Mutating a nanobody against the ribosomal silencing factor RsfS

The target, RsfS from Bacillota: MWMSELLQVVVNAVDDKKANQILVLDMHEVNPWIDYFVVCDAQSLRQVHAIADNAVEQAEKAGFYVDHVEGGEESDWLLVDCGSVVVHVFSADARQVYQLERLWADKIVKR

The starting nanobody: QVQLQESGGGLVQAGGSLRLSCAASGNIRSIRVLGWYRQAPGKEREFVAAIFRVGIPFYADSVKGRFTISRDNAKNTVYLQMNSLKPEDTAVYYCASLPSDYWGQGTQVTVSS

Predicted starting complex, target first:
């Protein structure tokens, strides 16, 4: 199945920065405004920020609007709001605390 | 800017229930997730529960099955229903925007044995 251009850009962007455990959650049946969540983690806060920054940069270069990034410089979870695609970048520890993908296990997109 | 105001804290017996409220005002359209943290004296702040604007909740393991978070978007208010309360739930509970750093002032919950 063909994925949206925005989703492909974002997944490639987080992968380019070596994000761990990249998951795509199909949110179409859950929410009329969000098509996908992209969930990933990294081992350091520096890498968490680098992943989020690259997602922003590559989405904007491809002509998509990035609404905002939530999370401060010391945050172990950054949320990149690209509208229909929302990227969640966690530290490895924070991913265990929040466990977003456990709530959405039946929405994980298979490759 | 976003302002968050908690209410509903108090003293309750173990096994009892409380409902906390968090009213959000200001530029709330930019906030996708609202949630609750708590901090007991001498301890670090810990995540409790959060809910997406679209009504999807998630919980810390320590409160699953006992606490329920809900959201009334018309009132820009998030609720935390706390049931089967235990003394270890005693803390100041903070409403927060997630993952951003807007915080309420906190409301005290004290659970007596």
């Amino acid at each position: 199945m063909w994925m949206s251009e925005l989703l492909q850009v974002v997944v490639n962007a987080v992968d380019d920065k070596k994000a761990n455990q990249i998951l795509v959650l199909d949110m179409h049946e859950v929410n009329p405004w969000i098509d996908y969540f992209v969930v990933c983690d990294a081992q350091s806060l520096r890498q968490v920020h680098a992943i989020a920054d690259n997602a922003v940069e590559q989405a904007e270069k491809a002509g998509f609007y990035v609404d905002h990034v939530e999370g401060g410089e010391e945050s172990d979870w950054l949320l990149v709001d690209c509208g229909s695609v929302v990227v969640h970048v966690f530290s490895a520890d924070a991913r265990q605390v929040y466990q977003l993908e456990r709530l959405w296990a039946d929405k994980i997109v298979k490759r | 800017q976003v302002q968050l105001q908690e209410s509903g804290g108090g003293l309750v017996q173990a096994g009892g229930s409380l409902r906390l409220s968090c009213a959000a005002s200001g530029n709330i359209r930019s906030i996708r997730v609202l949630g609750w943290y708590r901090q007991a004296p001498g301890k670090e702040r810990e995540f409790v529960a959060a809910i997406f604007r679209v009504g999807i909740p998630f919980y810390a393991d320590s409160v699953k099955g006992r606490f329920t978070i809900s959201r009334d978007n018309a009132k820009n208010t998030v609720y935390l229903q706390m049931n089967s309360l235990k003394p270890e739930d005693t803390a100041v509970y903070y409403c927060a925007s997630l993952p951003s750093d807007y915080w309420g002032q906190g409301t005290q919950v004290t659970v007596s044995s």

The site spans a target sheet bearing acidic Glu70 and Asp81 beside hydrophobic Phe37, Trp77 and Leu79, bordered by helix residues Val30 and Tyr98 and loop residues Leu100 and Trp104. The binder's CDR1 loop meets the acidic part, CDR2 covers much of the hydrophobic part, and CDR3 rests on target Trp77.

Numbering runs sequentially along each chain, not by an antibody scheme, and residues are the binder's unless introduced as the target's. Every structure and outcome here is computed, with nothing measured in a laboratory.

1. The variant with p.Arg32Glu and p.Pro57Val may well bind less tightly than the starting design, by prediction. Arg32 in CDR1 forms a salt bridge with target Asp81, while Pro57 in CDR2 only grazes target Leu103. Glutamate would bring negative charge to an acidic patch, so repulsion is a plausible cause, though the variant has no reliable modelled complex.

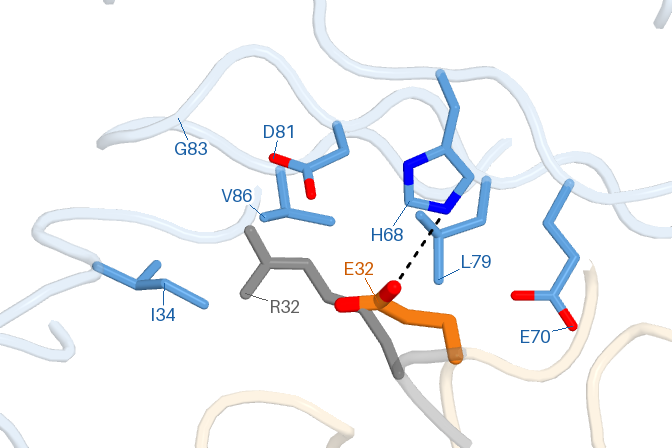
The p.Arg32Glu site, with the old side chain gray, the new one orange, and target residues including Glu70 and Asp81 blue. Throughout, dashed lines are the polar contacts of just the one model drawn; only those that persist from model to model count as bonds in the text.

2. For p.Val54Leu with p.Leu98Ala, the predicted outcome is a binder likely looser than the starting design. Val54 in CDR2 lies against target Asn31 and Trp33, and Leu98 in CDR3 against target Trp77. The new contacts are uncertain, but alanine may leave Trp77 less covered, or leucine may crowd its neighbours.

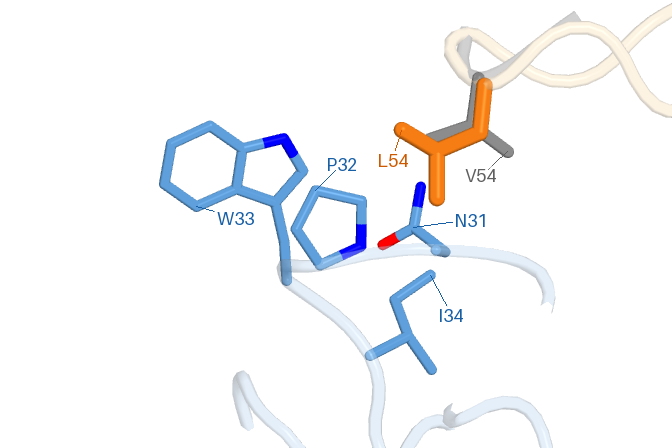
Mutation p.Val54Leu, laid onto the earlier pose, near target Asn31 and Trp33.

3. Here the binder carries p.Ser30His and p.Pro99Tyr, and is predicted to underperform the starting design. Ser30 in CDR1 makes a backbone hydrogen bond to target His68, and Pro99 in CDR3 nestles among target Glu70, Gly71, Trp77, Leu78 and Leu79. Tyrosine may be too bulky there, although the variant cannot be placed with confidence.

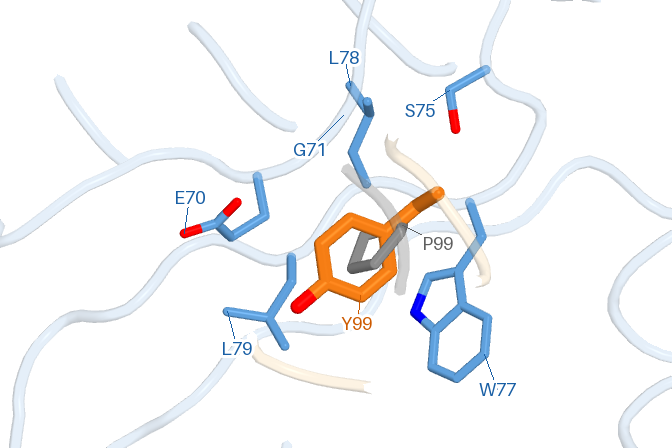
Mutation p.Pro99Tyr beside target Glu70, Trp77 and Leu79.

4. The variant with p.Ser30Thr and p.Tyr59Phe may well bind more tightly than the starting design, by prediction. Thr30 keeps the backbone bond to target His68 and also packs against it, plausibly through its extra methyl group. In CDR2, Tyr59 has no steady contact, whereas Phe59 brushes target Tyr98 and Leu103. Val54 and Ile56 also gain packing, on target Ile34 and Met27 respectively. Either mutation could be responsible, and both are carried forward.

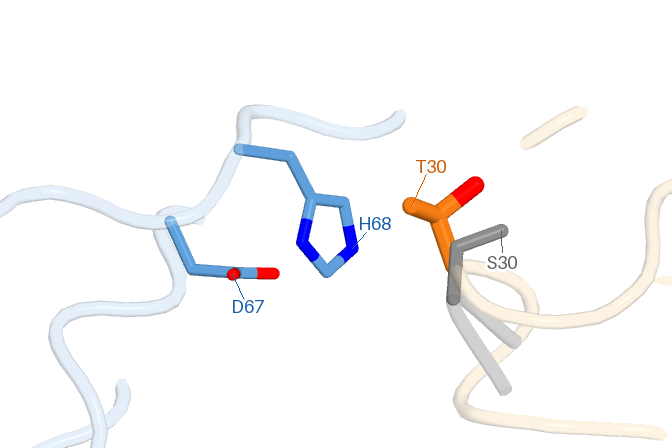
Mutation p.Ser30Thr beside target Asp67 and His68.

5. For p.Val33Ile, p.Phe52Asp and p.Ile56Leu, the computed outcome is a binder likely looser than the best design so far. Val33 in CDR1 skims target Trp77 and Leu79. In CDR2, Phe52 and Ile56 both rest on target Phe37 and nearby side chains. Reshaping this largely hydrophobic contact in several places may spoil its fit, but no dependable structure singles out a cause.

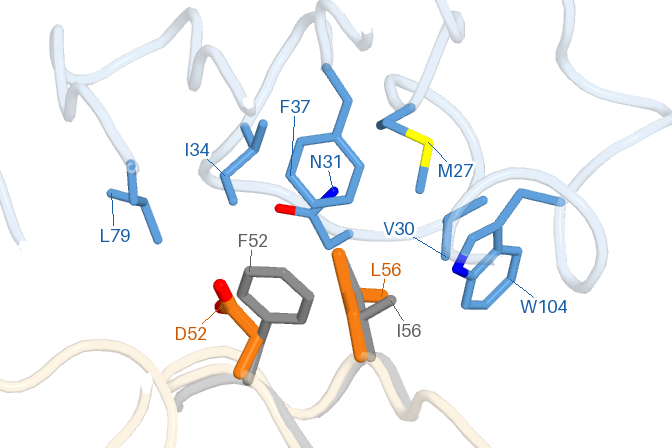
Mutations p.Ile56Leu and p.Phe52Asp near target Val30, Phe37 and Trp104.

6. Carrying p.Ile56Leu, p.Pro99Leu and p.Asp101Lys, the binder is predicted to far outperform the best design so far. In CDR3, Asp101 has no steady partner, but Lys101 forms a salt bridge with target Asp76. Leu99 retains most of proline's packing and adds a backbone hydrogen bond to target Ser75. Leu56 stays on target Val30, Asn31 and Trp104 while leaving Met27 and Phe37. A better charge match may contribute, though no mutation is tested alone. All three are kept.

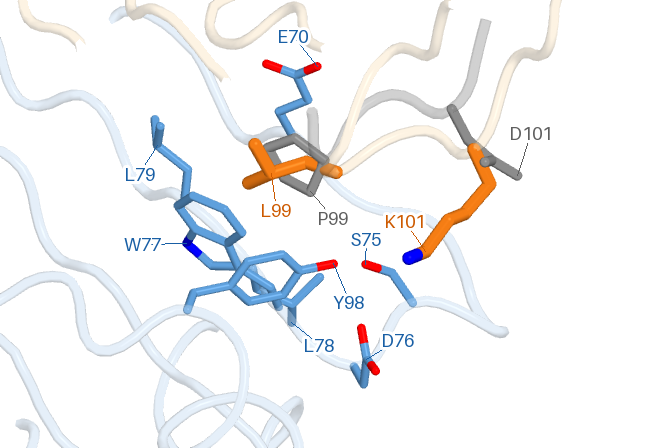
Mutations p.Pro99Leu and p.Asp101Lys beside target Ser75, Asp76 and Trp77.

7. The variant with p.Leu56Phe, p.Phe58Tyr and p.Ser100Ile is expected to bind less tightly than the best design so far. Phe58 in CDR2 sits against target Trp77, Tyr98 and Leu100. Tyr58 hydrogen-bonds to the target backbone at Tyr98 and Gln99 but leaves Trp77 and Leu100. Phe56 reaches target Met27 and Phe37, while Ile100 in CDR3 loses serine's hydrogen bond to target Glu70. The new contacts apparently do not repay the losses.

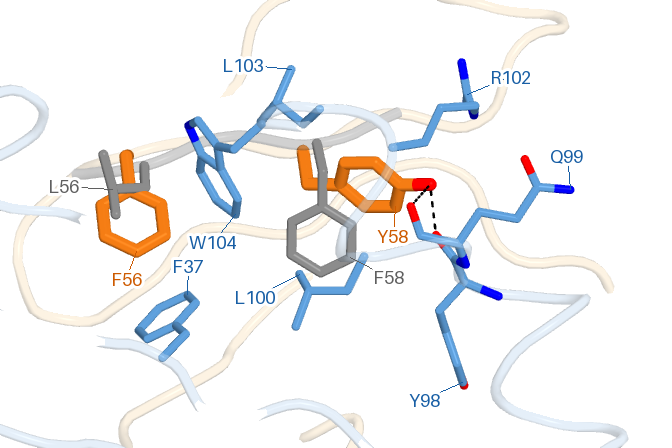
Mutations p.Leu56Phe and p.Phe58Tyr near target Phe37, Tyr98 and Gln99.

8. For p.Ile28Ser, p.Leu99Lys and p.Lys101Asp, the predicted outcome is a binder likely far looser than the best design so far. Ile28 in CDR1 has no steady contact to lose. No trustworthy complex emerges, but Lys99 would put a charge against target Trp77 and Leu79, and Asp101 cannot keep the salt bridge to target Asp76.

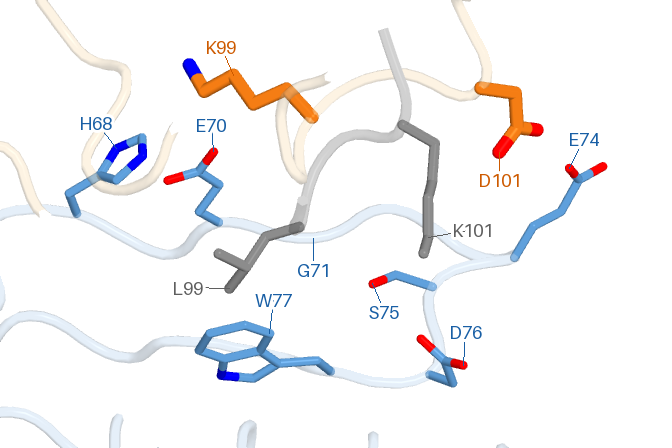
Mutations p.Leu99Lys and p.Lys101Asp, laid onto the earlier pose, near target Asp76 and Trp77.

9. With p.Leu56Ala and p.Phe58Met, the binder is predicted to fall far short of the best design so far. Ala56 keeps target Trp104 but no longer reaches Val30 or Asn31. Met58 holds target Trp77 and gains Leu103, yet loses Tyr98 and Leu100. A short side chain and a flexible one probably fill this surface less well than leucine and an aromatic ring.

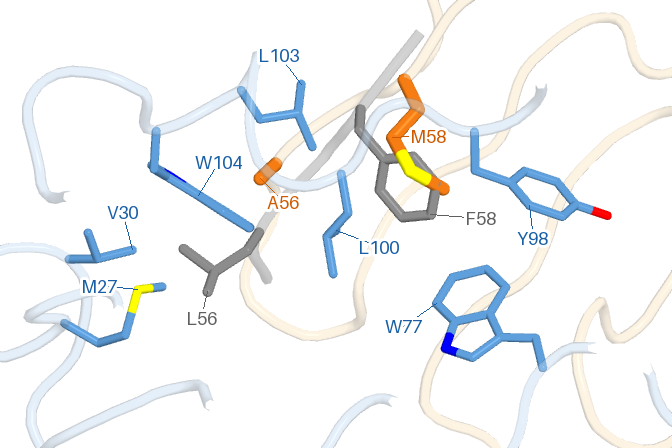
Mutations p.Phe58Met and p.Leu56Ala among target Val30, Trp77, Tyr98 and Trp104.

10. The variant with p.Thr30Ser, p.Phe58Pro and p.Leu99Pro may well bind much less tightly than the best design so far, by prediction. Positions 30 and 99 revert to residues that the starting complex accommodates. Suspicion therefore falls on Pro58, which cannot supply a broad ring against target Trp77, Tyr98 and Leu100, although the variant's own contacts are unresolved.

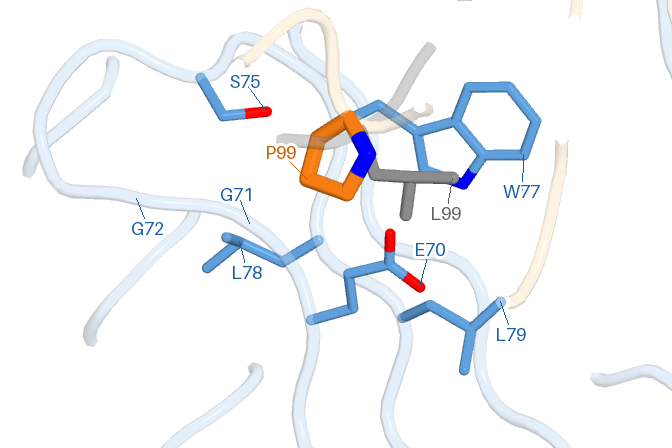
Mutation p.Leu99Pro, laid onto the earlier pose, near target Ser75 and Trp77.

11. For p.Phe52Tyr, p.Leu99Phe and p.Ser100Ala, the computed outcome is a binder likely much looser than the best design so far. Tyr52 adds a hydroxyl where phenylalanine meets target Phe37, His88 and Leu100, and Ala100 removes serine's means of bonding to target Glu70. Phe99, like tyrosine earlier, may be too large beside target Trp77. Without a credible complex, these remain guesses.

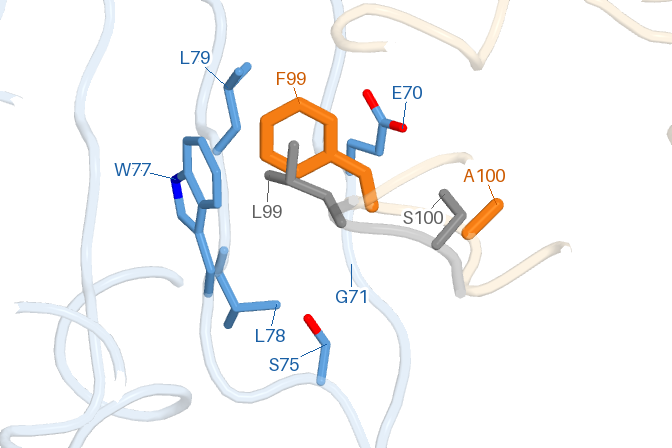
Mutations p.Leu99Phe and p.Ser100Ala, laid onto the earlier pose, near target Glu70 and Trp77.

12. Here the binder carries p.Ile31Leu, p.Phe58Arg and p.Leu99Pro, and is predicted to greatly underperform the best design so far. Ile31 in CDR1 only grazes target Glu70, while Leu99 has a backbone bond to target Ser75. The variant's placement is uncertain, but burying arginine's charge in the hydrophobic site of Phe58 is probably costly.

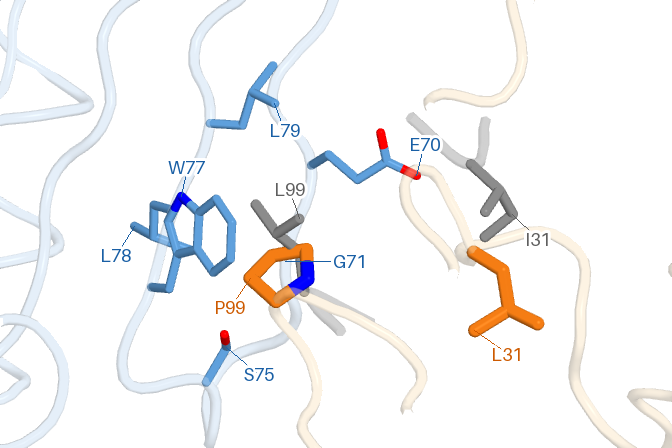
Mutations p.Leu99Pro and p.Ile31Leu near target Glu70, Ser75 and Trp77.

13. The variant with p.Thr30Arg, p.Leu98Ile and p.Ser100Arg is expected to bind about as tightly as the best design so far. Arg30 preserves the backbone bond and packing with target His68, and Ile98, like leucine, covers target Trp77 and Tyr98. Arg100 gives up the hydrogen bond to target Glu70, while Lys101 gains one to target Tyr98. These positions seem to allow some variety, but the mutations are not kept.

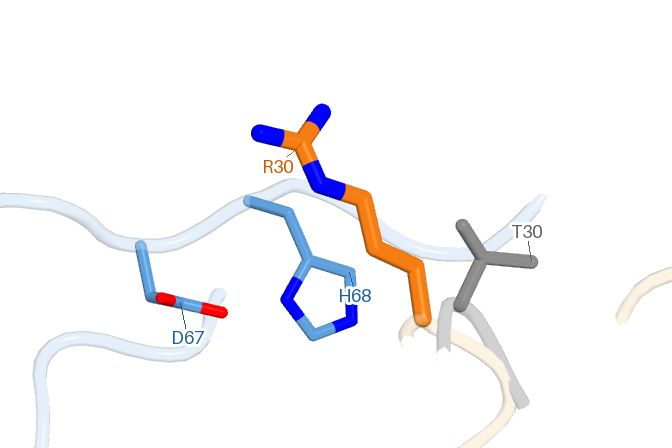
Mutation p.Thr30Arg beside target Asp67 and His68.

14. For p.Ile31Leu, p.Phe52Asp and p.Leu99Pro, the predicted outcome is a binder likely tighter than the best design so far. Leu31 still only skims target Glu70. Asp52 keeps target Phe37 but loses His88 and Leu100, and Pro99 loses the bond to target Ser75. Elsewhere, Arg29 takes over from Arg32 in a salt bridge with target Asp67, and Arg32 gains packing on target Val86. These contacts do not readily explain the gain. All three mutations are carried forward, though each appears earlier in a losing variant: a combination's outcome is no verdict on its parts.

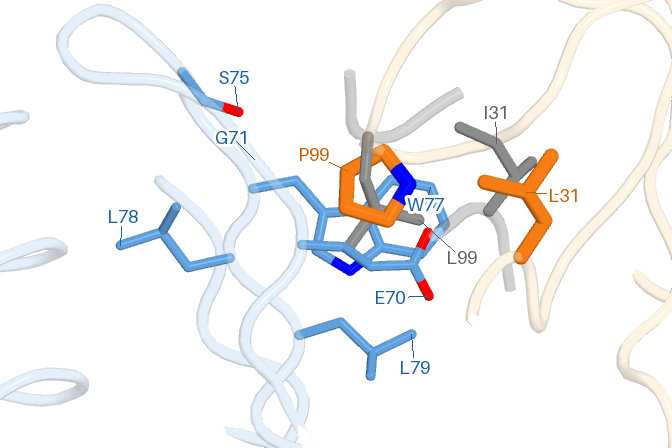
Mutations p.Leu99Pro and p.Ile31Leu near target Glu70, Trp77 and Leu79.

15. Carrying p.Phe58Ser, p.Leu98Phe and p.Ser100Thr, the binder is predicted to fall far below the best design so far. It also docks differently. Phe58 and Leu98 both lie on target Trp77 and Tyr98, whereas Ser58 meets target Pro32 and Trp33, and Phe98 meets target Asn31 and Ile34. Position 100 makes only glancing contact either way. The original pair may help set the binder's orientation.

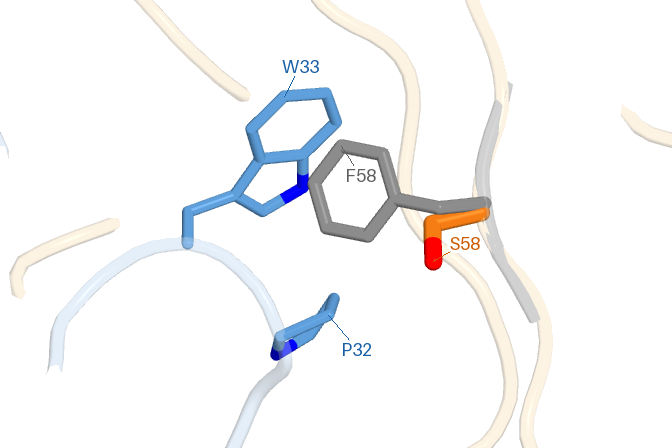
Mutation p.Phe58Ser, with the old binder laid onto the new pose, near target Pro32 and Trp33.

16. The variant with p.Thr30Arg, p.Arg32Tyr and p.Phe58Tyr may well bind far less tightly than the best design so far, by prediction. Arg32 lies along target Ile34, Leu79 and Val86 and pairs with target Asp81, a salt bridge tyrosine cannot make. Tyr58 adds a polar group at a hydrophobic contact. No reliable complex is available, but the tolerance of Arg30 in variant 13 points toward these other changes.

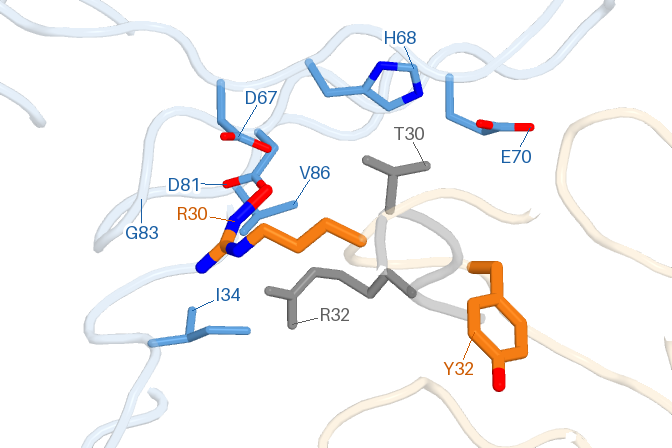
Mutations p.Arg32Tyr and p.Thr30Arg near target His68, Glu70 and Asp81.

17. For p.Arg32Leu, p.Pro57Thr and p.Phe58Tyr, the computed outcome is a binder likely far looser than the best design so far. Leucine could mimic arginine's hydrocarbon stem but offers target Asp81 no charge. Pro57 by now rests on target Trp104 and makes a backbone hydrogen bond to it, which threonine may unsettle. With Tyr58 also present and the structure uncertain, the effects cannot be separated.

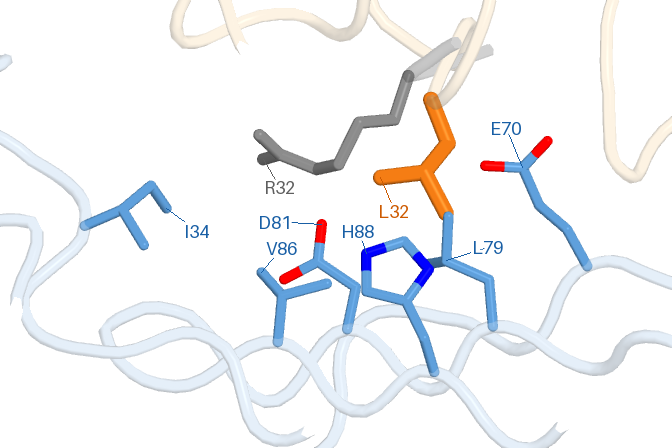
Mutation p.Arg32Leu, laid onto the earlier pose, near target Leu79, Asp81 and Val86.

18. With p.Pro57Trp and p.Leu98Arg, the binder is predicted to greatly underperform the best design so far. Tryptophan replaces a compact, rigid residue at target Trp104, and arginine brings charge where leucine covers target Trp77 and Tyr98. Either could disrupt the packing, though the new contacts cannot be read reliably.

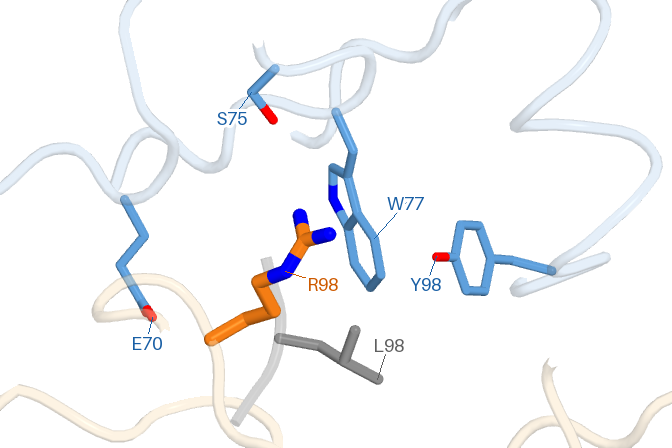
Mutation p.Leu98Arg, laid onto the earlier pose, near target Trp77 and Tyr98.

The best design overall is variant 14, which has a confidently modelled interface and is predicted to bind far better than the start. It carries p.Ser30Thr, p.Ile31Leu, p.Phe52Asp, p.Ile56Leu, p.Tyr59Phe and p.Asp101Lys.

Its sequence: QVQLQESGGGLVQAGGSLRLSCAASGNIRTLRVLGWYRQAPGKEREFVAAIDRVGLPFFADSVKGRFTISRDNAKNTVYLQMNSLKPEDTAVYYCASLPSKYWGQGTQVTVSS

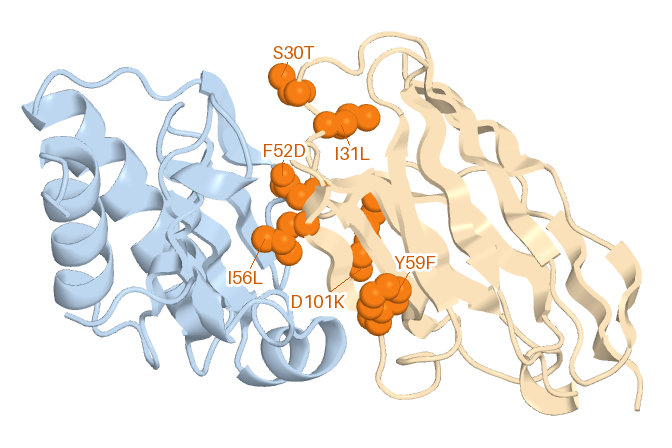
The final complex, with the target pale blue, the binder pale orange, and side chains that differ from the start as orange spheres.

Against RsfS, the predictions favor hydrophobic cover for target Trp77 and Tyr98, supplied by Phe58 and a branched aliphatic residue at 98, with framework Tyr37 and Phe47 also engaging target Tyr98. Alongside, Leu56 and Pro57 cover target Trp104, and Phe59 covers target Leu103. Proline or leucine suits position 99, depending on the other mutations, and position 52 need not be aromatic.

They also favor positive charge facing the target's acids: Arg32 at target Asp81 and Arg29 at target Asp67, with Thr30 holding target His68. Lys101 arrives with a large predicted gain, although its salt bridge is not among the final contacts.

The changes to avoid, all judged in combinations, are replacing Arg32 or Pro57, exchanging Phe58 even for tyrosine, shrinking 56 or 98 to alanine, and placing arginine at 98 or lysine or an aromatic ring at 99.